Designing a nanobody against L-rhamnose mutarotase

This site on L-rhamnose mutarotase from Bacteroidota mixes oily and aromatic side chains with charged groups and loop backbone. A binder has to cover the nonpolar surface without stranding polar groups away from water or a partner.

Target sequence: MKRILQFTIICLTAVISNACQRETVQFDEYVFAIQLVNDPIKIQEYIAHHKTVWPEVEAGFRKAGYTSIRLYRFENYVTMVIKVPRGTDIRKIATNEALNTEKIKAWNKLMATYQQGLPGAGTWVAMDKLYEFQNPK

Starting nanobody: QVKLEESGGGLVQAGGSLRLSCAASGRNFFVVANGWFRQTPGKERELVAAITWDGSSTHYADSVKGRFTISRDNAKSTVYLQMNSLKPEDTAVYYCAAKTLFRDWDYWGPGTQVTVSS

Structure prediction before any mutation:
């Protein structure tokens, strides 16, 4: 009697576990937008800085727990796509002491000299997700 | 698109109290900290008090510890500075500010005058 019930429960549990694993997303995604100062020389300097990001900045990103950070540009418009581990509050990552060093503060100050906000904003603006297509497979 | 606006400034006698309020509006931003700064003519702005977005941590300048208290009410999108035992040296324009994910103190209110008379 106990062995038959135990067998049935084990099979059902395994099926449910597999389905739950397929629905788990490993990261949360954030998208931000900004404008660069619309000066061709400054735009090229901004691009050049991102070919060799200061090692201390990248080390800070890793230690703070960012999964990835990507920048895309069209003219003086820039979008930033950030991935963090699923369920992570991005503000806890961004306020990690590993990002609060003098070298990283200097990097942020330097980046600010190339940037102007979107109309009505002074810095990066978080983008709302408008649409998502997910192919269920 | 953060907009900050201070209120509650004015004239007060030494030893008195004032409560400053900072109303925040706007969306699509991630504030990590709010702060109060003050400035007298001819001097740079100085940080008076700061609080994290979740209220878990606060910081005070040595000159105001024990007299000033920063707090926040997230339901009202408002940050407060309770100023007790005011001294003439506390006379300044007080600014509220916000720090975002990628920038140091990047958003500022227009300021409110606090004058402490002897």
């Amino acid at each position: 009697m106990k062995r038959i019930l135990q067998f049935t429960i084990i099979c059902l549990t395994a099926v449910i576990s597999n389905a739950c694993q397929r629905e788990t997303v490993q990261f949360d995604e954030y998208v931000f937008a900004i404008q660069l100062v619309n000066d061709p020389i400054k735009i090229q300097e901004y691009i050049a800085h991102h070919k060799t990001v200061w090692p201390e900045v990248e080390a800070g990103f890793r230690k703070a727990g960012y999964t990835s950070i990507r920048l895309y540009r069209f003219e003086n418009y820039v979008t930033m796509v950030i991935k963090v581990p699923r369920g992570t509050d991005i503000r806890k990552i961004a306020t990690n002491e590993a990002l609060n060093t003098e070298k990283i503060k200097a990097w942020n100050k330097l980046m600010a000299t190339y940037q102007q906000g979107l109309p009505g904003a002074g810095t990066w603006v978080a983008m709302d997700k408008l649409y998502e297509f997910q192919n269920p497979k | 698109q953060v907009k900050l606006e201070e209120s509650g400034g004015g004239l007060v006698q030494a030893g008195g109290s004032l409560r400053l309020s900072c109303a925040a509006s706007g969306r699509n931003f991630f504030v990590v900290a709010n702060g109060w700064f003050r400035q007298t003519p001819g001097k740079e702005r100085e940080l008076v008090a700061a609080i994290t977005w979740d209220g878990s941590s606060t910081h005070y300048a040595d000159s105001v510890k024990g007299r000033f208290t920063i707090s926040r009410d997230n339901a009202k999108s408002t940050v407060y500075l309770q100023m007790n035992s005011l001294k003439p040296e506390d006379t300044a324009v007080y600014y509220c500010a916000a720090k975002t994910l990628f920038r140091d103190w990047d958003y500022w209110g227009p300021g409110t005058q606090v004058t402490v008379s002897s």

All structures and outcomes here are computer predictions, with nothing measured in the laboratory. Numbering runs sequentially along each chain, not by an antibody scheme. Edits always refer to the binder and are made on the best design so far.

At the start, binder Phe30 in CDR1 lies against target Tyr30, Phe32, Ile90 and Arg91. Binder Trp53 in CDR2 covers target Asp89, Arg91, Lys92 and Thr95, while binder Phe102 in CDR3 meets target Met80, Ile82 and Trp124.

What happens with R27K, N28Y, W53Y and F102W?

Result: Predicted stability is about the same, so the starting design stays. Binder Lys27 gains a salt bridge to target Asp128, and the new rings at 53 and 102 cover much the same ground as before. Binder Phe30, however, loses most of its contacts, so gains and losses may cancel.

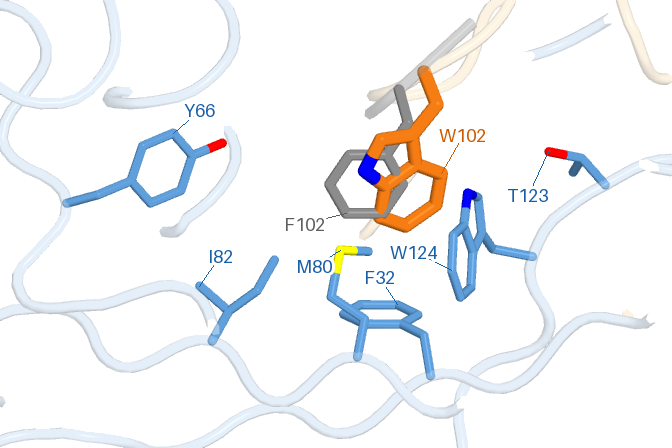
F102W near target Phe32, Met80 and Trp124, with the old side chain gray, the new one orange and target residues blue. Here and below, any dashes link polar atoms that lie close in one sampled model; the text counts only contacts that most of the models share.

What about N28Q, F29L, F102Y and D106Y?

Result: These edits are predicted to destabilize the complex severely and are dropped. No reliable pose emerges to explain why. Of the replaced residues, only binder Phe102 had substantial contacts, making a hydroxyl in its nonpolar surroundings one suspect.

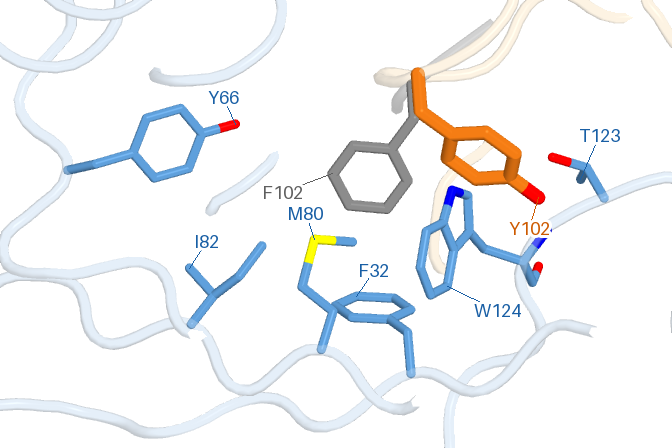
F102Y laid onto the earlier design's pose, near target Tyr66, Met80, Ile82 and Trp124.

How do R27Y, L101Q, R103F and D106R fare?

Result: A large destabilization is predicted, and the set is discarded. The binder cannot be placed confidently, so causes are guesses. Polar glutamine replaces the leucine that touched target Phe32, and phenylalanine cannot supply the hydrogen bond binder Arg103 made to target Gln115.

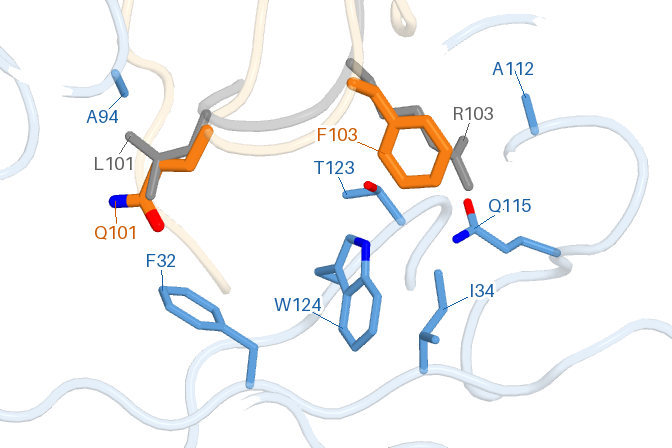
R103F and L101Q with target Phe32, Ala112 and Gln115.

What follows from F29V, V32I, W53F and D106N?

Result: Together they are predicted to stabilize the complex, making this the best design so far. Binder Val29 touches target Thr123, where phenylalanine had no steady contact. The longer Ile32 adds target Ala94 to Arg91 and Thr95, and binder Phe53 keeps the tryptophan's partners. Closer nonpolar fit may explain the gain, though no edit is isolated. In this model, binder Phe102 also reaches target Phe61, Tyr66 and Ile69.

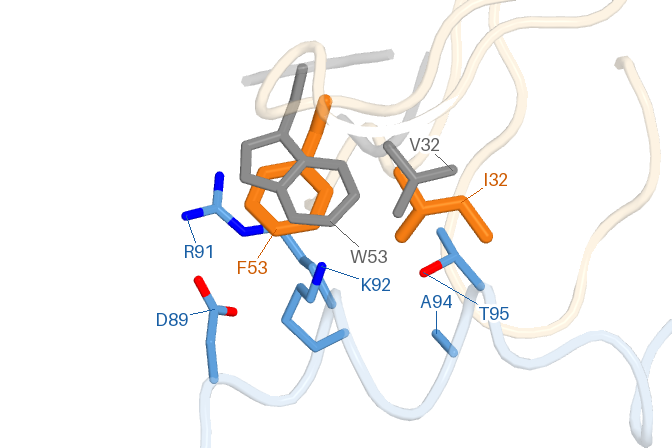
W53F and V32I beside target Asp89, Arg91, Lys92, Ala94 and Thr95.

What do F53V, S56A, L101M and F102Y do?

Result: The modelled complex is strongly destabilized, and none is kept. Binder Val53 retains only target Arg91, probably being too small to span the ring's patch. Binder Asp54 loses its salt bridge to target Lys92 and sits near the like-charged Asp89. Binder Met101 gains contacts, but Tyr102 loses target Tyr66, Ile69 and Ile82.

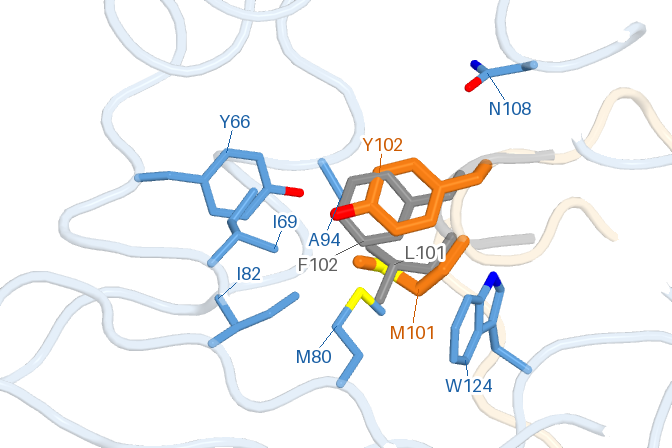
F102Y and L101M among target Tyr66, Met80, Ile82, Ala94 and Trp124.

How does a design with F30K, T52I, K99I and Y107F behave?

Result: It is predicted to destabilize the complex greatly and is set aside. With no dependable pose, the cause is uncertain. Lysine at binder position 30 would bring a positive charge to a largely nonpolar patch beside target Arg91, a plausible penalty.

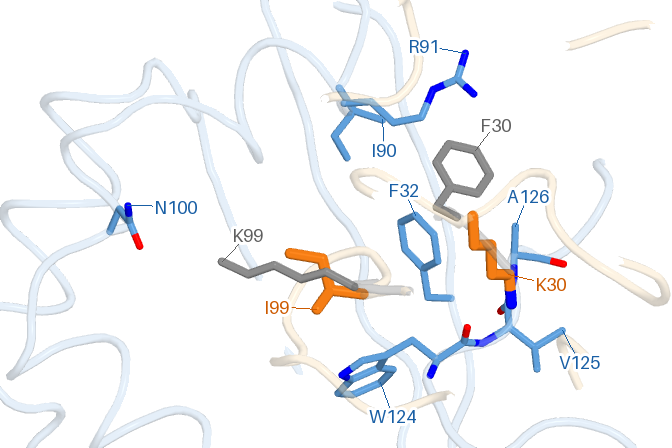
F30K and K99I laid onto the earlier design's pose, near target Phe32, Ile90, Arg91 and Asn100.

And with F30Y, V31Q, T100Y and F102Y?

Result: Predicted stability falls sharply, so the best design so far stands. The pose shifts, binder Tyr30 loses target Ile90 and Arg91, and Tyr100 gives up threonine's hydrogen bond to target Thr123. Binder Tyr102 forms hydrogen bonds with target Tyr66 and the Trp124 backbone, apparently too little to compensate.

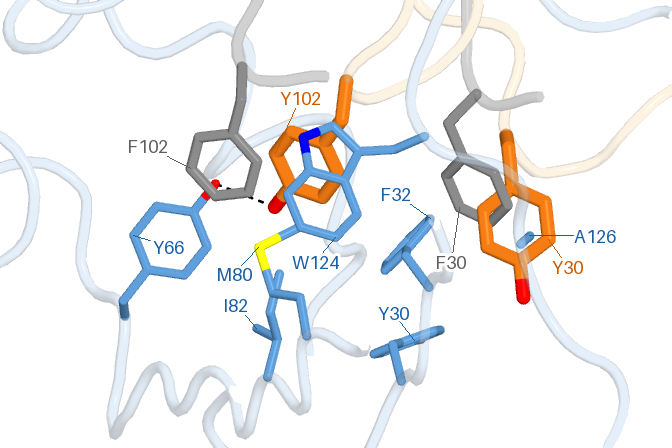
F102Y and F30Y with target Tyr30, Phe32, Tyr66 and Trp124.

What comes of F30L, D54E, F102Y and Y107H?

Result: This set is predicted to destabilize the complex and is not retained. The smaller binder Leu30 no longer reaches target Tyr30 or Ala126. Binder Glu54 keeps its charge but loses the salt bridge to target Lys92 and approaches Asp89, suggesting that length matters. Binder Tyr102 again bonds to target Tyr66, but loses Ile69 and Trp124.

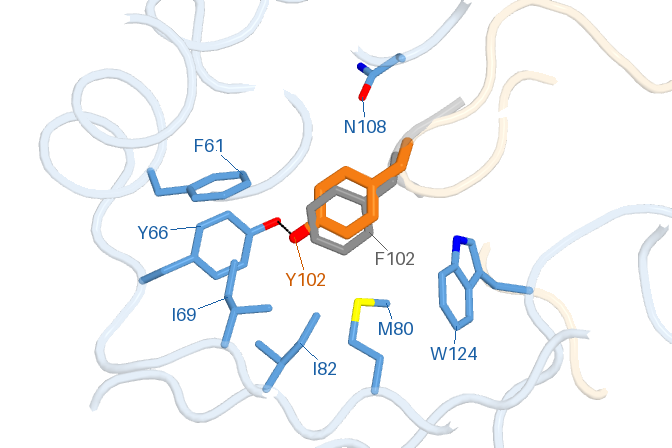
F102Y surrounded by target Phe61, Tyr66, Ile69, Met80 and Trp124.

Where do V31T, D54G, L101V and F102L lead?

Result: They are predicted to destabilize the complex markedly and go no further. There is no trustworthy pose to inspect. Glycine removes the charge that paired with target Lys92, and the smaller side chains at binder positions 101 and 102 may leave nonpolar surface uncovered.

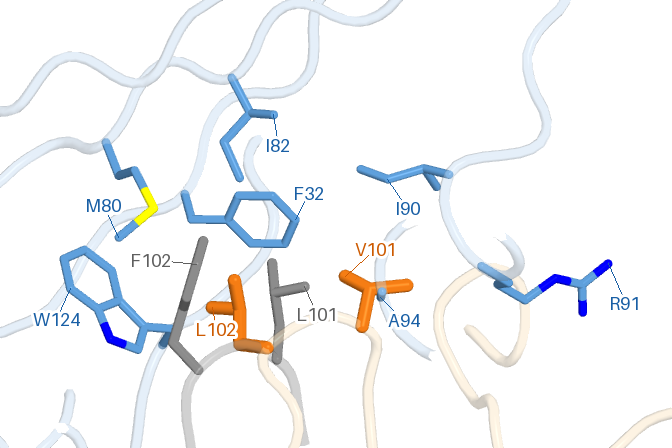
F102L and L101V near target Phe32, Met80, Ile82 and Trp124.

What is the effect of V29L, I32L, F102L and N106R?

Result: The prediction is a much less stable complex, and the edits are dropped. Binder Leu102 touches only target Thr123 and Trp124, leaving the pocket around Met80, which suggests that oiliness alone is insufficient there. Binder Leu29 loses target Thr123, while Leu32 keeps isoleucine's partners and Arg106 gains a hydrogen bond to the target's Gly122 backbone.

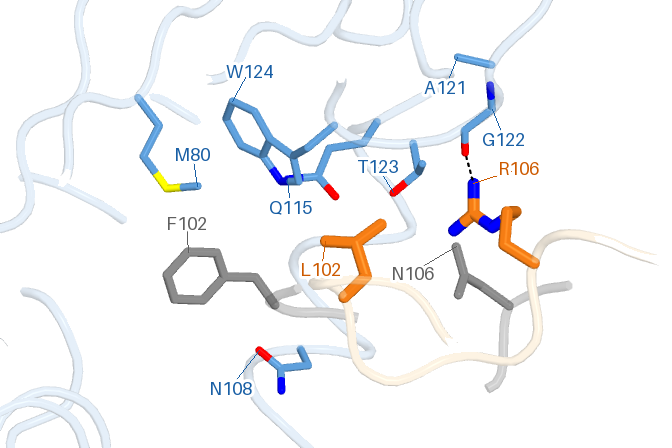
F102L and N106R with target Met80, Gly122, Thr123 and Trp124.

How about F53Q, K99Q, L101M and N106Y?

Result: Destabilization is predicted, so nothing carries forward. Binder Gln53, like valine earlier, holds only target Arg91, consistent with this patch preferring a broad ring. Binder Met101 adds target Ile82 and Ile90, and Tyr106 bonds to the target's Gly122 backbone, but binder Val29 and Thr100 lose interactions with target Thr123.

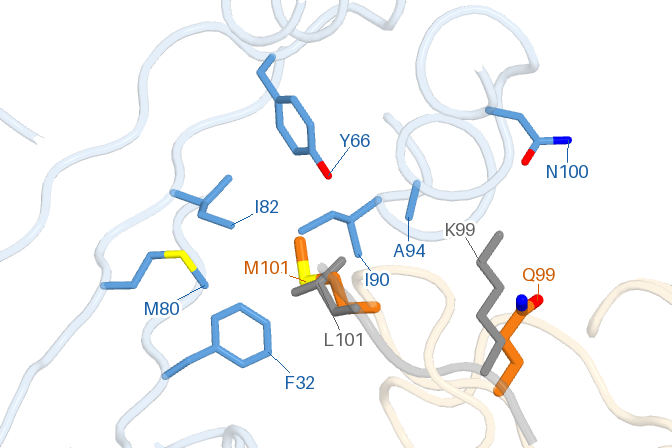
L101M and K99Q near target Phe32, Ile82, Ile90 and Asn100.

What changes with V29I, I32V, F53W and N106D?

Result: The complex is predicted to be about as stable as before, and the best design so far remains. Three edits restore starting residues. Binder Trp53 matches phenylalanine's contacts, while Val32 keeps only target Thr95. Binder Ile29 adds target Ala121, perhaps offsetting that loss.

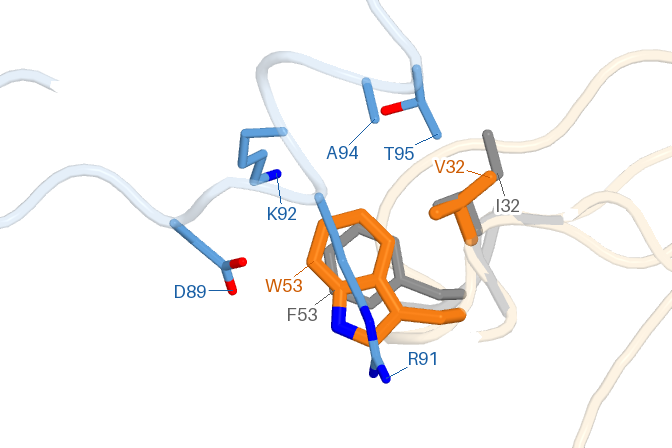
F53W and I32V beside target Arg91, Lys92, Ala94 and Thr95.

What do N28H, T52Q, F102N and Y107N bring?

Result: They are predicted to destabilize the complex heavily and are discarded. Small, polar binder Asn102 abandons the pocket and only grazes target Asn108, a likely cost. The backbone hydrogen bond from binder position 28 to target Ala126 also disappears, as do the contacts of binder position 107.

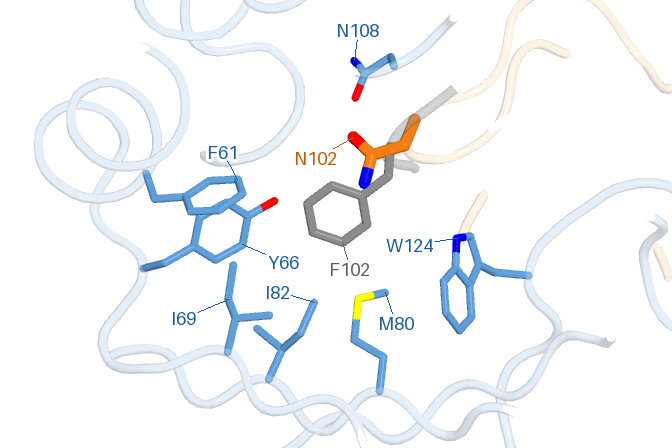
F102N with target Phe61, Met80, Asn108 and Trp124.

What happens with A33I and N34T?

Result: The pair is predicted to stabilize the complex and gives the new best design so far. Direct contacts explain little, since binder Ile33 only brushes target Thr95 and Thr34 has no steady partner. Binder Asn28 gains contact with target Ala126 and a hydrogen bond to Asp128, so the edits may act by repositioning CDR1.

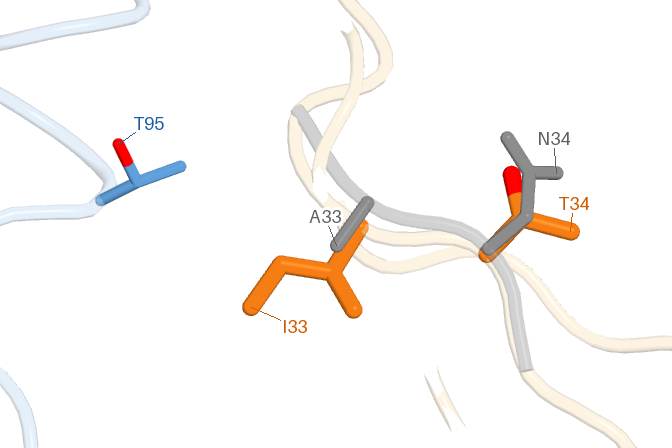
A33I and N34T near target Thr95.

How do V31I, S56D, W105Y and Y107V fare?

Result: Stabilization is predicted, and all four are carried forward. Binder Asp56 forms a salt bridge with target Lys92, which serine only skimmed. This is a plausible source of the gain, though not isolated. Binder positions 31 and 105 remain peripheral. Val107 gives up tyrosine's contact with target Thr123 and its hydrogen bond to the Gly122 backbone, so those appear dispensable here.

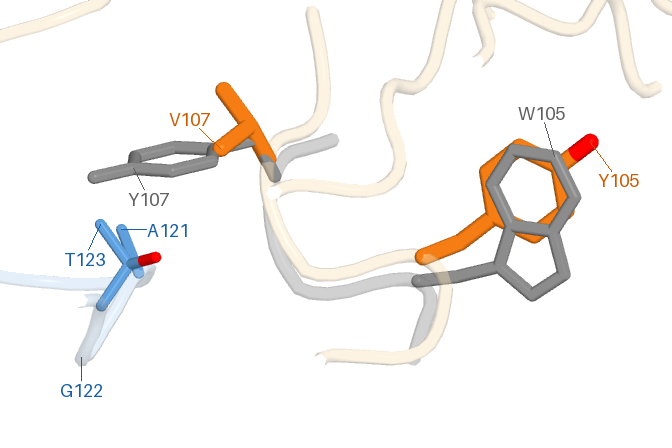
Y107V and W105Y near target Ala121, Gly122 and Thr123.

That design is the best overall, with a confidently modelled interface and a complex predicted to be far more stable than the starting one. It carries F29V, V31I, V32I, A33I, N34T, W53F, S56D, W105Y, D106N and Y107V.

Final nanobody: QVKLEESGGGLVQAGGSLRLSCAASGRNVFIIITGWFRQTPGKERELVAAITFDGDSTHYADSVKGRFTISRDNAKSTVYLQMNSLKPEDTAVYYCAAKTLFRDYNVWGPGTQVTVSS

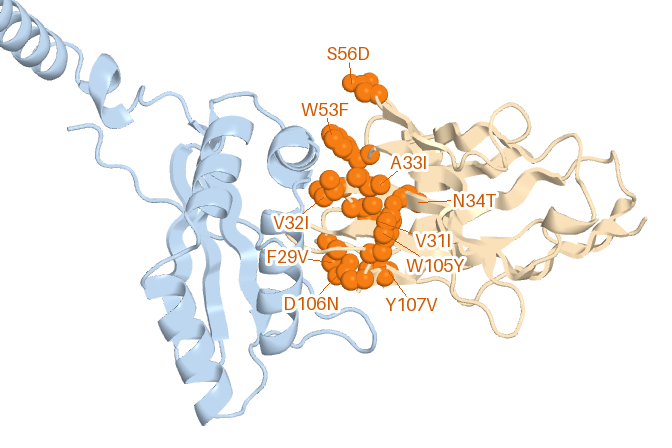
The whole final complex, with the target pale blue, the binder pale orange and side chains that differ from the start as orange spheres.

What does this target want from a binder?

With the caution that edits came in groups, the predictions favor aromatic side chains at three binder positions. Phe102 fills the pocket of target Phe61, Tyr66, Met80, Ile82 and Trp124, where tryptophan also appears tolerated. Phe30 covers target Tyr30, Phe32 and Ile90. Position 53 suits phenylalanine, tryptophan or tyrosine against target Asp89, Arg91 and Lys92.

Around these rings, the models favor branched nonpolar binder residues: Val29 at target Thr123, Ile32 at target Ala94 and Thr95, and Leu101 at target Phe32. Ile33 and Thr34 may help indirectly. Polar support comes from binder Asp54 and Asp56 pairing with target Lys92, binder Arg27 and Asn28 meeting target Asp128, and binder Thr100 and Arg103 bonding to target Thr123 and the Gly122 backbone, respectively.

The predictions disfavor tyrosine, leucine or asparagine at binder position 102, nonaromatic residues at 53, and every replacement tried for Phe30, Asp54 or Leu101. New hydrogen bonds did not rescue the predicted stability of designs that disturbed this core.